# Recognition of the chaperone FliS by an antibody Fv

The target, the bacterial flagellar secretion chaperone FliS: MKDGYTAYQTANIDTADQGKLILIAYDVAIKHCRLALEIFADRTKAEERTKHLFKVQDAVAELMGALRLDVGDIAKNLYRLYEYMNWRLVNAGIKQKPEHVQEVLGYLTDLRGAWKDAVESIKAQKKVSMDNGQPASIAVSG

The starting antibody Fv: VH: QVQLVQSGAEVKKPGSSVKVSCKASGYTSDSRIVHWVRQAPGQGLEWMGWIIAKFDLAQYNEKFKGRVTITADKSTSTAYMELSSLRSEDTAVYYCARRDVGLLYWGQGTTVTVSS VL: DIQMTQSPSSLSASVGDRVTITCKASQNVDDFLAWYQQKPGKAPKSLISSATYLQSGVPSRFSGSGSGTDFTLTISSLQPEDFATYFCQQGWSKTRTFGQGTKVEIK

The site was largely helical, comprising the stretch from E99 to D117, flanked by N77 to Y84 on one side and I30 to E38 on the other. Below, H: and L: mark the binder's heavy and light chains, each numbered sequentially, and residues without a prefix belong to FliS. No design was made or assayed, so all structures and binding effects are predictions.

## CDR-H2 and the helix from N77 to Y84

For the F to V variant at position H:55, predicted affinity declined. The phenylalanine in CDR-H2 had rested against R80, L81 and Y84. Valine kept the backbone hydrogen bond to N77 and lay against N77 and L81, but no longer reached R80 or Y84. H:I52 picked up L81 and L111, while H:L57 lost N77, L78 and L81. The large ring probably both covered this surface and helped seat the loop.

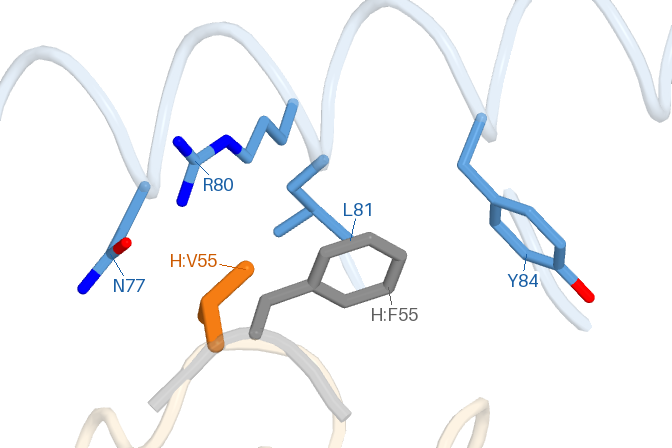
F to V at H:55 beside N77, R80, L81 and Y84, with the old side chain gray, the new one orange and target residues blue. Here and below, any dashes link polar atoms that lie close in one sampled model; the text goes by what most predictions agree on, which may be fewer bonds.

## The light-chain loops

D to Q at position L:31, in CDR-L1, was examined next. Modelled binding was essentially unaffected. The aspartate had formed a salt bridge with R34, which the neutral glutamine only grazed. That ion pair apparently contributed little net energy, as is common where water competes for both charges.

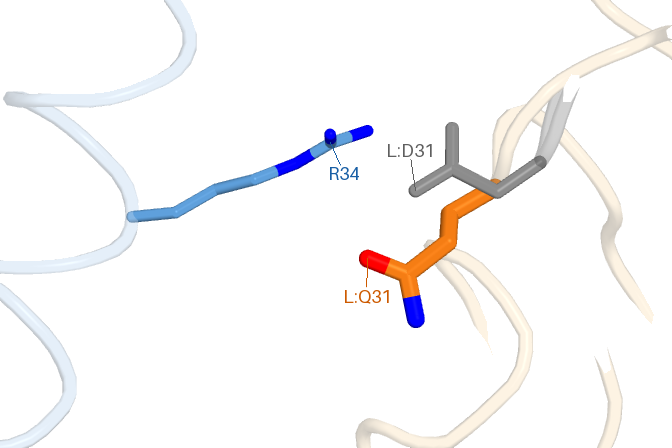
D to Q at L:31, shown with R34.

The G to P mutation at position L:91 severely compromised predicted affinity. Glycine, in CDR-L3, had made no lasting contact with FliS, whereas proline pressed against T109. Proline adds bulk and restricts the backbone, so crowding or a distorted loop may have outweighed the new contact.

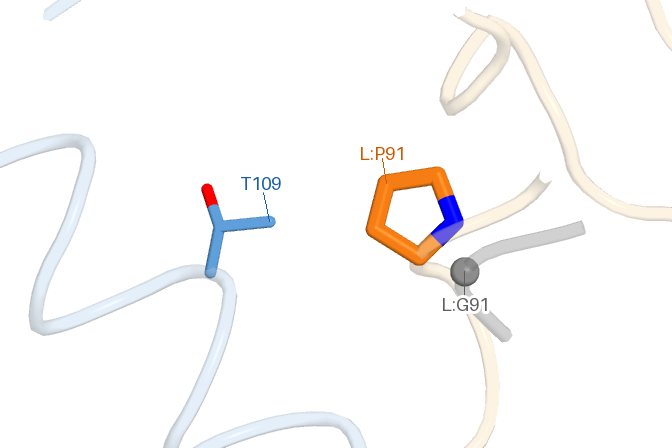
G to P at L:91, shown with T109.

With T to V at position L:95, computed binding paralleled that of the current lead, still the starting design. These similarly shaped CDR-L3 side chains each only brushed D117, suggesting that the threonine hydroxyl was dispensable.

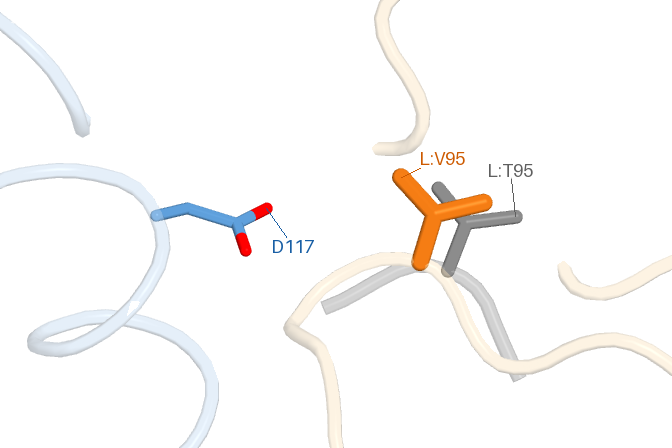
T to V at L:95, shown with D117.

## The CDR3 loops and the helix from E99 to D117

For the R to Y variant at position L:96, predicted affinity improved, and it became the current lead. The arginine in CDR-L3 had lain against D110 and formed a salt bridge with it. Tyrosine preserved the close fit and supplied a hydrogen bond instead, while H:R32 gained a backbone hydrogen bond to Y107. Since H:R99 already paired with D110, a neutral donor may have satisfied the carboxylate without the cost of burying another positive charge.

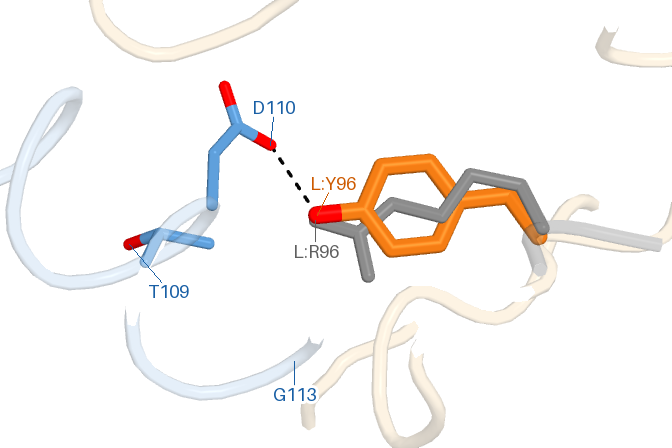
R to Y at L:96, shown with T109, D110 and G113.

V to G at position H:101, in CDR-H3, enhanced modelled binding and was carried forward. Valine had leaned on Q102, whereas glycine formed a backbone-to-backbone hydrogen bond with it. The backbone of L:G91 also gained a hydrogen bond to R112, although the one from H:R32 to Y107 disappeared. Removing the branched side chain plausibly let the loop settle closer to the helix.

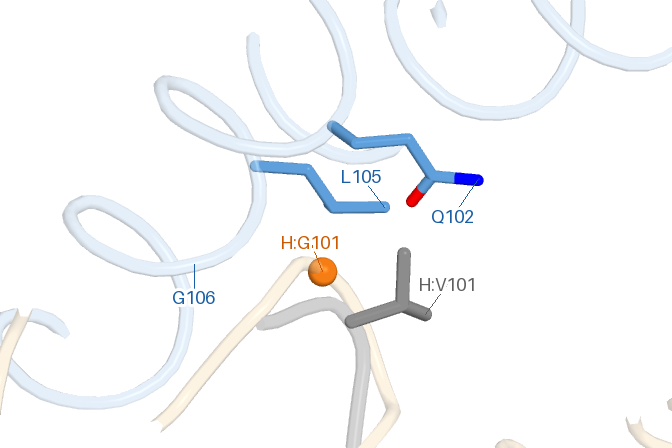
V to G at H:101, shown with Q102, L105 and G106.

## Heavy-chain contacts at the edge and center

The A to T mutation at position H:58, in CDR-H2, left predicted affinity about level. Alanine had made a backbone-to-backbone hydrogen bond with M1, but threonine had no persistent partner, and the bond from L:G91 to R112 also lapsed. Neither interaction seemed decisive.

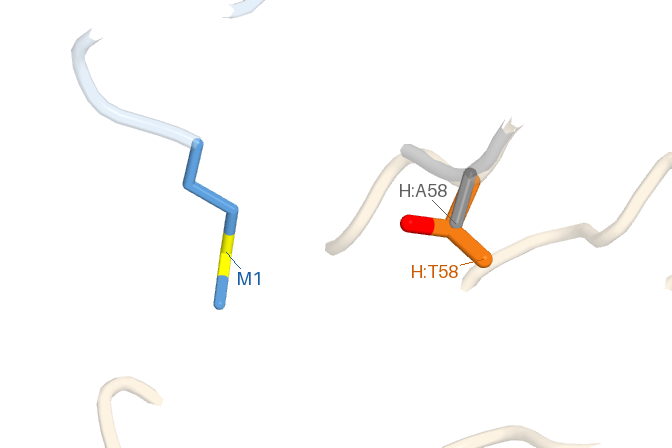
A to T at H:58, shown with M1.

With R to Y at position H:99, computed binding fell far short of the current lead. This CDR-H3 arginine had lain along G106 and formed a salt bridge with D110. The variant could not be placed reliably on FliS, so its contacts were unknown. The exchange favored at L:96 may have failed here because it removed the remaining charged partner of D110, or because a rigid ring fitted poorly.

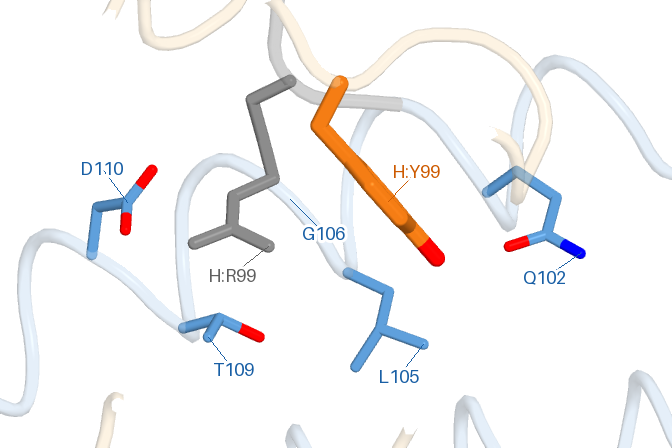
R to Y at H:99, overlaid on the earlier design's pose with Q102, L105, G106, T109 and D110.

## The patches around L78 and R34

For the L to M variant at position H:57, predicted affinity held steady. Leucine, in CDR-H2, had nestled against N77, L78 and L81. Methionine retained both target leucines and traded N77 for Y5, while H:K54 gained contact with Y84. A flexible nonpolar chain appeared to serve equally well.

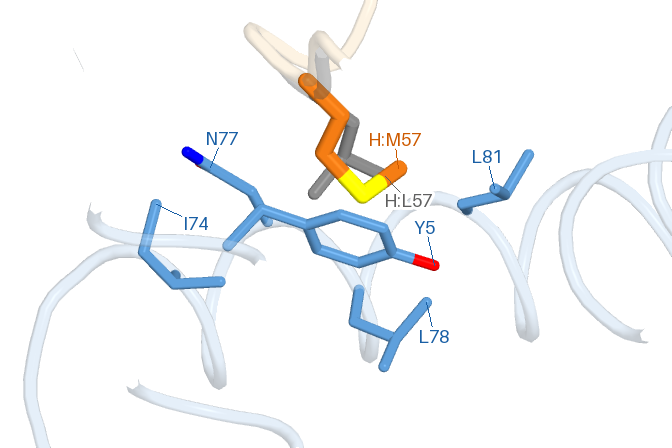
L to M at H:57, shown with Y5, I74, N77, L78 and L81.

S to T at position L:50, in CDR-L2, made little difference to modelled binding. Serine's hydrogen bond to R34 gave way to simple packing against that arginine, and L:G91 lost its bond to R112. The added contact may have offset the losses, or all were minor.

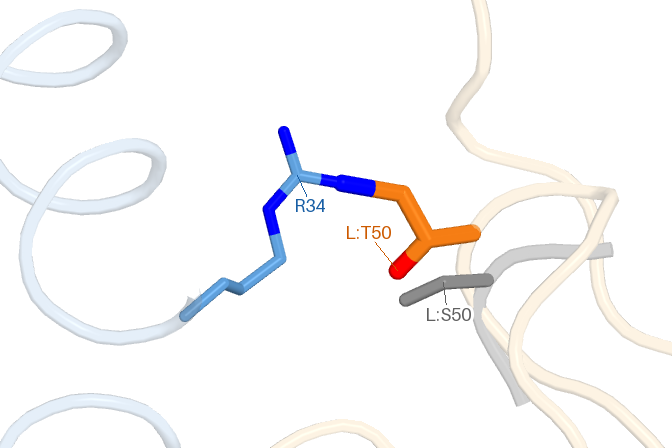
S to T at L:50, shown with R34.

The L to Y mutation at position H:57 compromised predicted affinity. Tyrosine met I74 and L111 in place of N77, L78 and L81. Gains elsewhere, from H:R32 to the E99 backbone, H:K54 to Y84 and H:R99 to D110, did not compensate. The ring was probably too bulky to sit where leucine and methionine had.

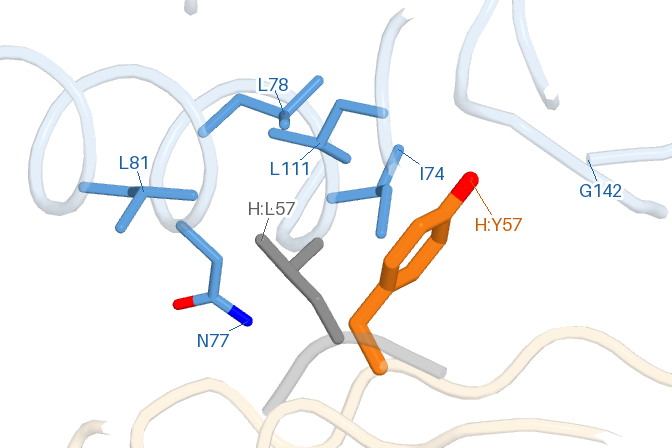
L to Y at H:57, shown with I74, N77, L78, L81, L111 and G142.

With L to E at position H:57, computed binding greatly underperformed the current lead. No dependable binding geometry emerged, but a carboxylate facing L78 and L81 would shed water without finding a countercharge. Together, the substitutions here suggested a preference for a medium-sized aliphatic side chain.

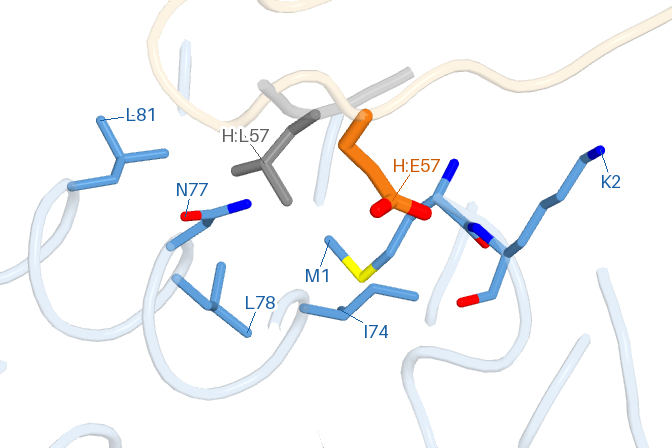
L to E at H:57, overlaid on the earlier design's pose with M1, K2, I74, N77, L78 and L81.

For the G to E variant at position H:102, predicted affinity rose, making it the current lead. The CDR-H3 glycine had lacked any stable contact. Glutamate reached R34 to form a salt bridge and lay against L105. Elsewhere, H:W50 met Y8, and H:Q59 both touched Y5 and hydrogen-bonded to its backbone. Glutamate likely suited this spot because its methylenes could cover a leucine while its tip found a complementary charge.

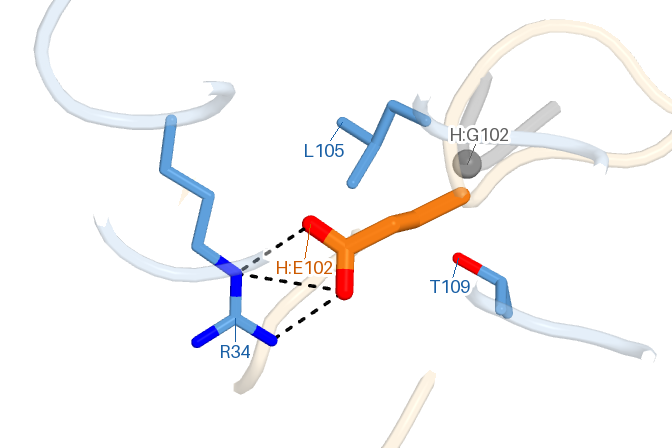
G to E at H:102, shown with R34, L105 and T109.

## The rim near the N terminus and D117

A to T at position H:58 was then examined in this new background. Modelled binding was again about the same. Alanine had skimmed G4, Y5 and Y8, and threonine skimmed only G4, consistent with a peripheral position.

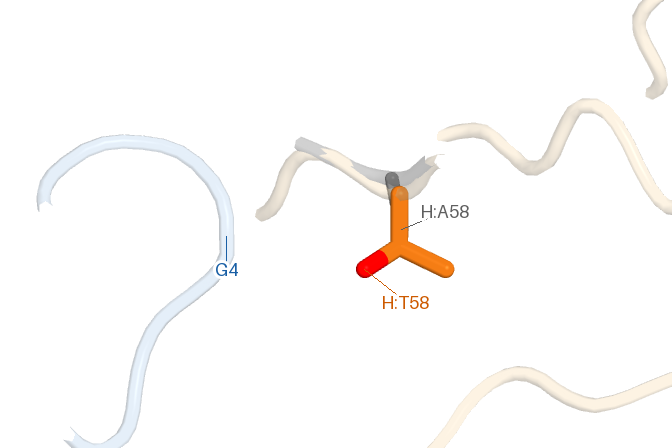
A to T at H:58, shown with G4.

The T to P mutation at position L:95 spared predicted affinity. Proline gave up threonine's faint contact with D117. H:W50 shifted from Y8 to L111 and H:Q59 released Y5, while L:S93 met K116 and L:K94 formed a salt bridge with D117. These changes may have balanced out. As with valine, the side chain at L:95 seemed to matter little.

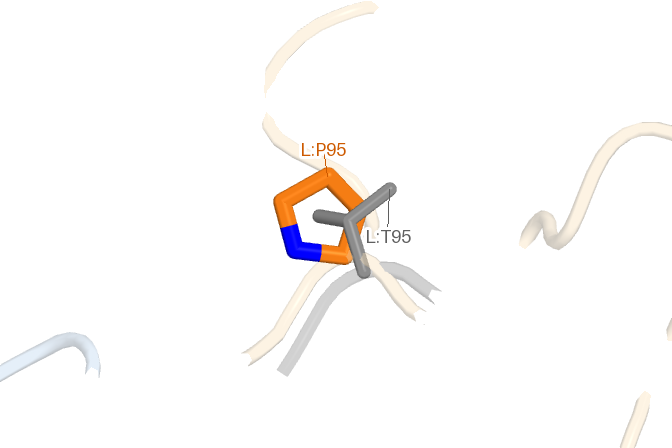
T to P at L:95, with no target residue near enough to be drawn.

With S to N at position L:93, computed binding matched the current lead. Serine, in CDR-L3, had only grazed R112, G113 and D117, whereas asparagine rested on K116. H:W50 lost Y8, and H:Q59 lost its hydrogen bonds to the G4 and Y5 backbone. That these N-terminal contacts came and went with so little effect suggested that they were secondary.

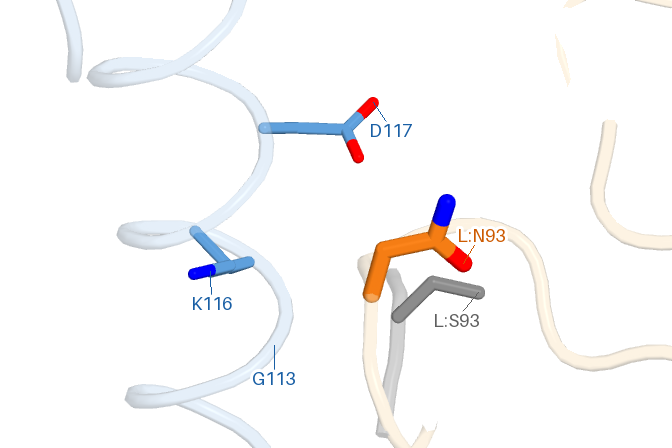
S to N at L:93, shown with G113, K116 and D117.

## The assembled interface

The best design combined R to Y at position L:96, V to G at position H:101 and G to E at position H:102. It was predicted to bind far better than the starting Fv, with a confidently modelled interface.

Its sequence: VH: QVQLVQSGAEVKKPGSSVKVSCKASGYTSDSRIVHWVRQAPGQGLEWMGWIIAKFDLAQYNEKFKGRVTITADKSTSTAYMELSSLRSEDTAVYYCARRDGELLYWGQGTTVTVSS VL: DIQMTQSPSSLSASVGDRVTITCKASQNVDDFLAWYQQKPGKAPKSLISSATYLQSGVPSRFSGSGSGTDFTLTISSLQPEDFATYFCQQGWSKTYTFGQGTKVEIK

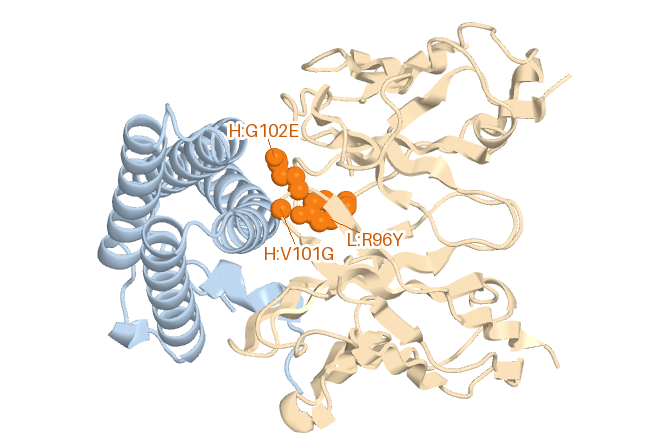
The final complex, with FliS pale blue, the binder pale orange and side chains that differ from the start as orange spheres.

## What FliS asks of a binder

The predictions favored surrounding D110 with arginine at H:99 and a neutral hydrogen-bonding tyrosine at L:96, alongside H:H35. They favored glycine at H:101 near Q102, and glutamate at H:102 spanning L105 and R34. The surface around L78, L81 and Y84 was best served by the aromatic ring of H:F55 and by leucine or methionine at H:57. Contacts from H:I33 and H:I52 to Y107, and from L:F32 and L:W92 to R112, persisted, but those positions were not varied.

Positions H:58, L:31, L:50, L:93 and L:95 tolerated the mutations tried, without predicted gain. The models argued against shrinking H:55 to valine, placing a bulky ring or an acid at H:57, exchanging H:R99 for tyrosine, and replacing L:G91 with proline.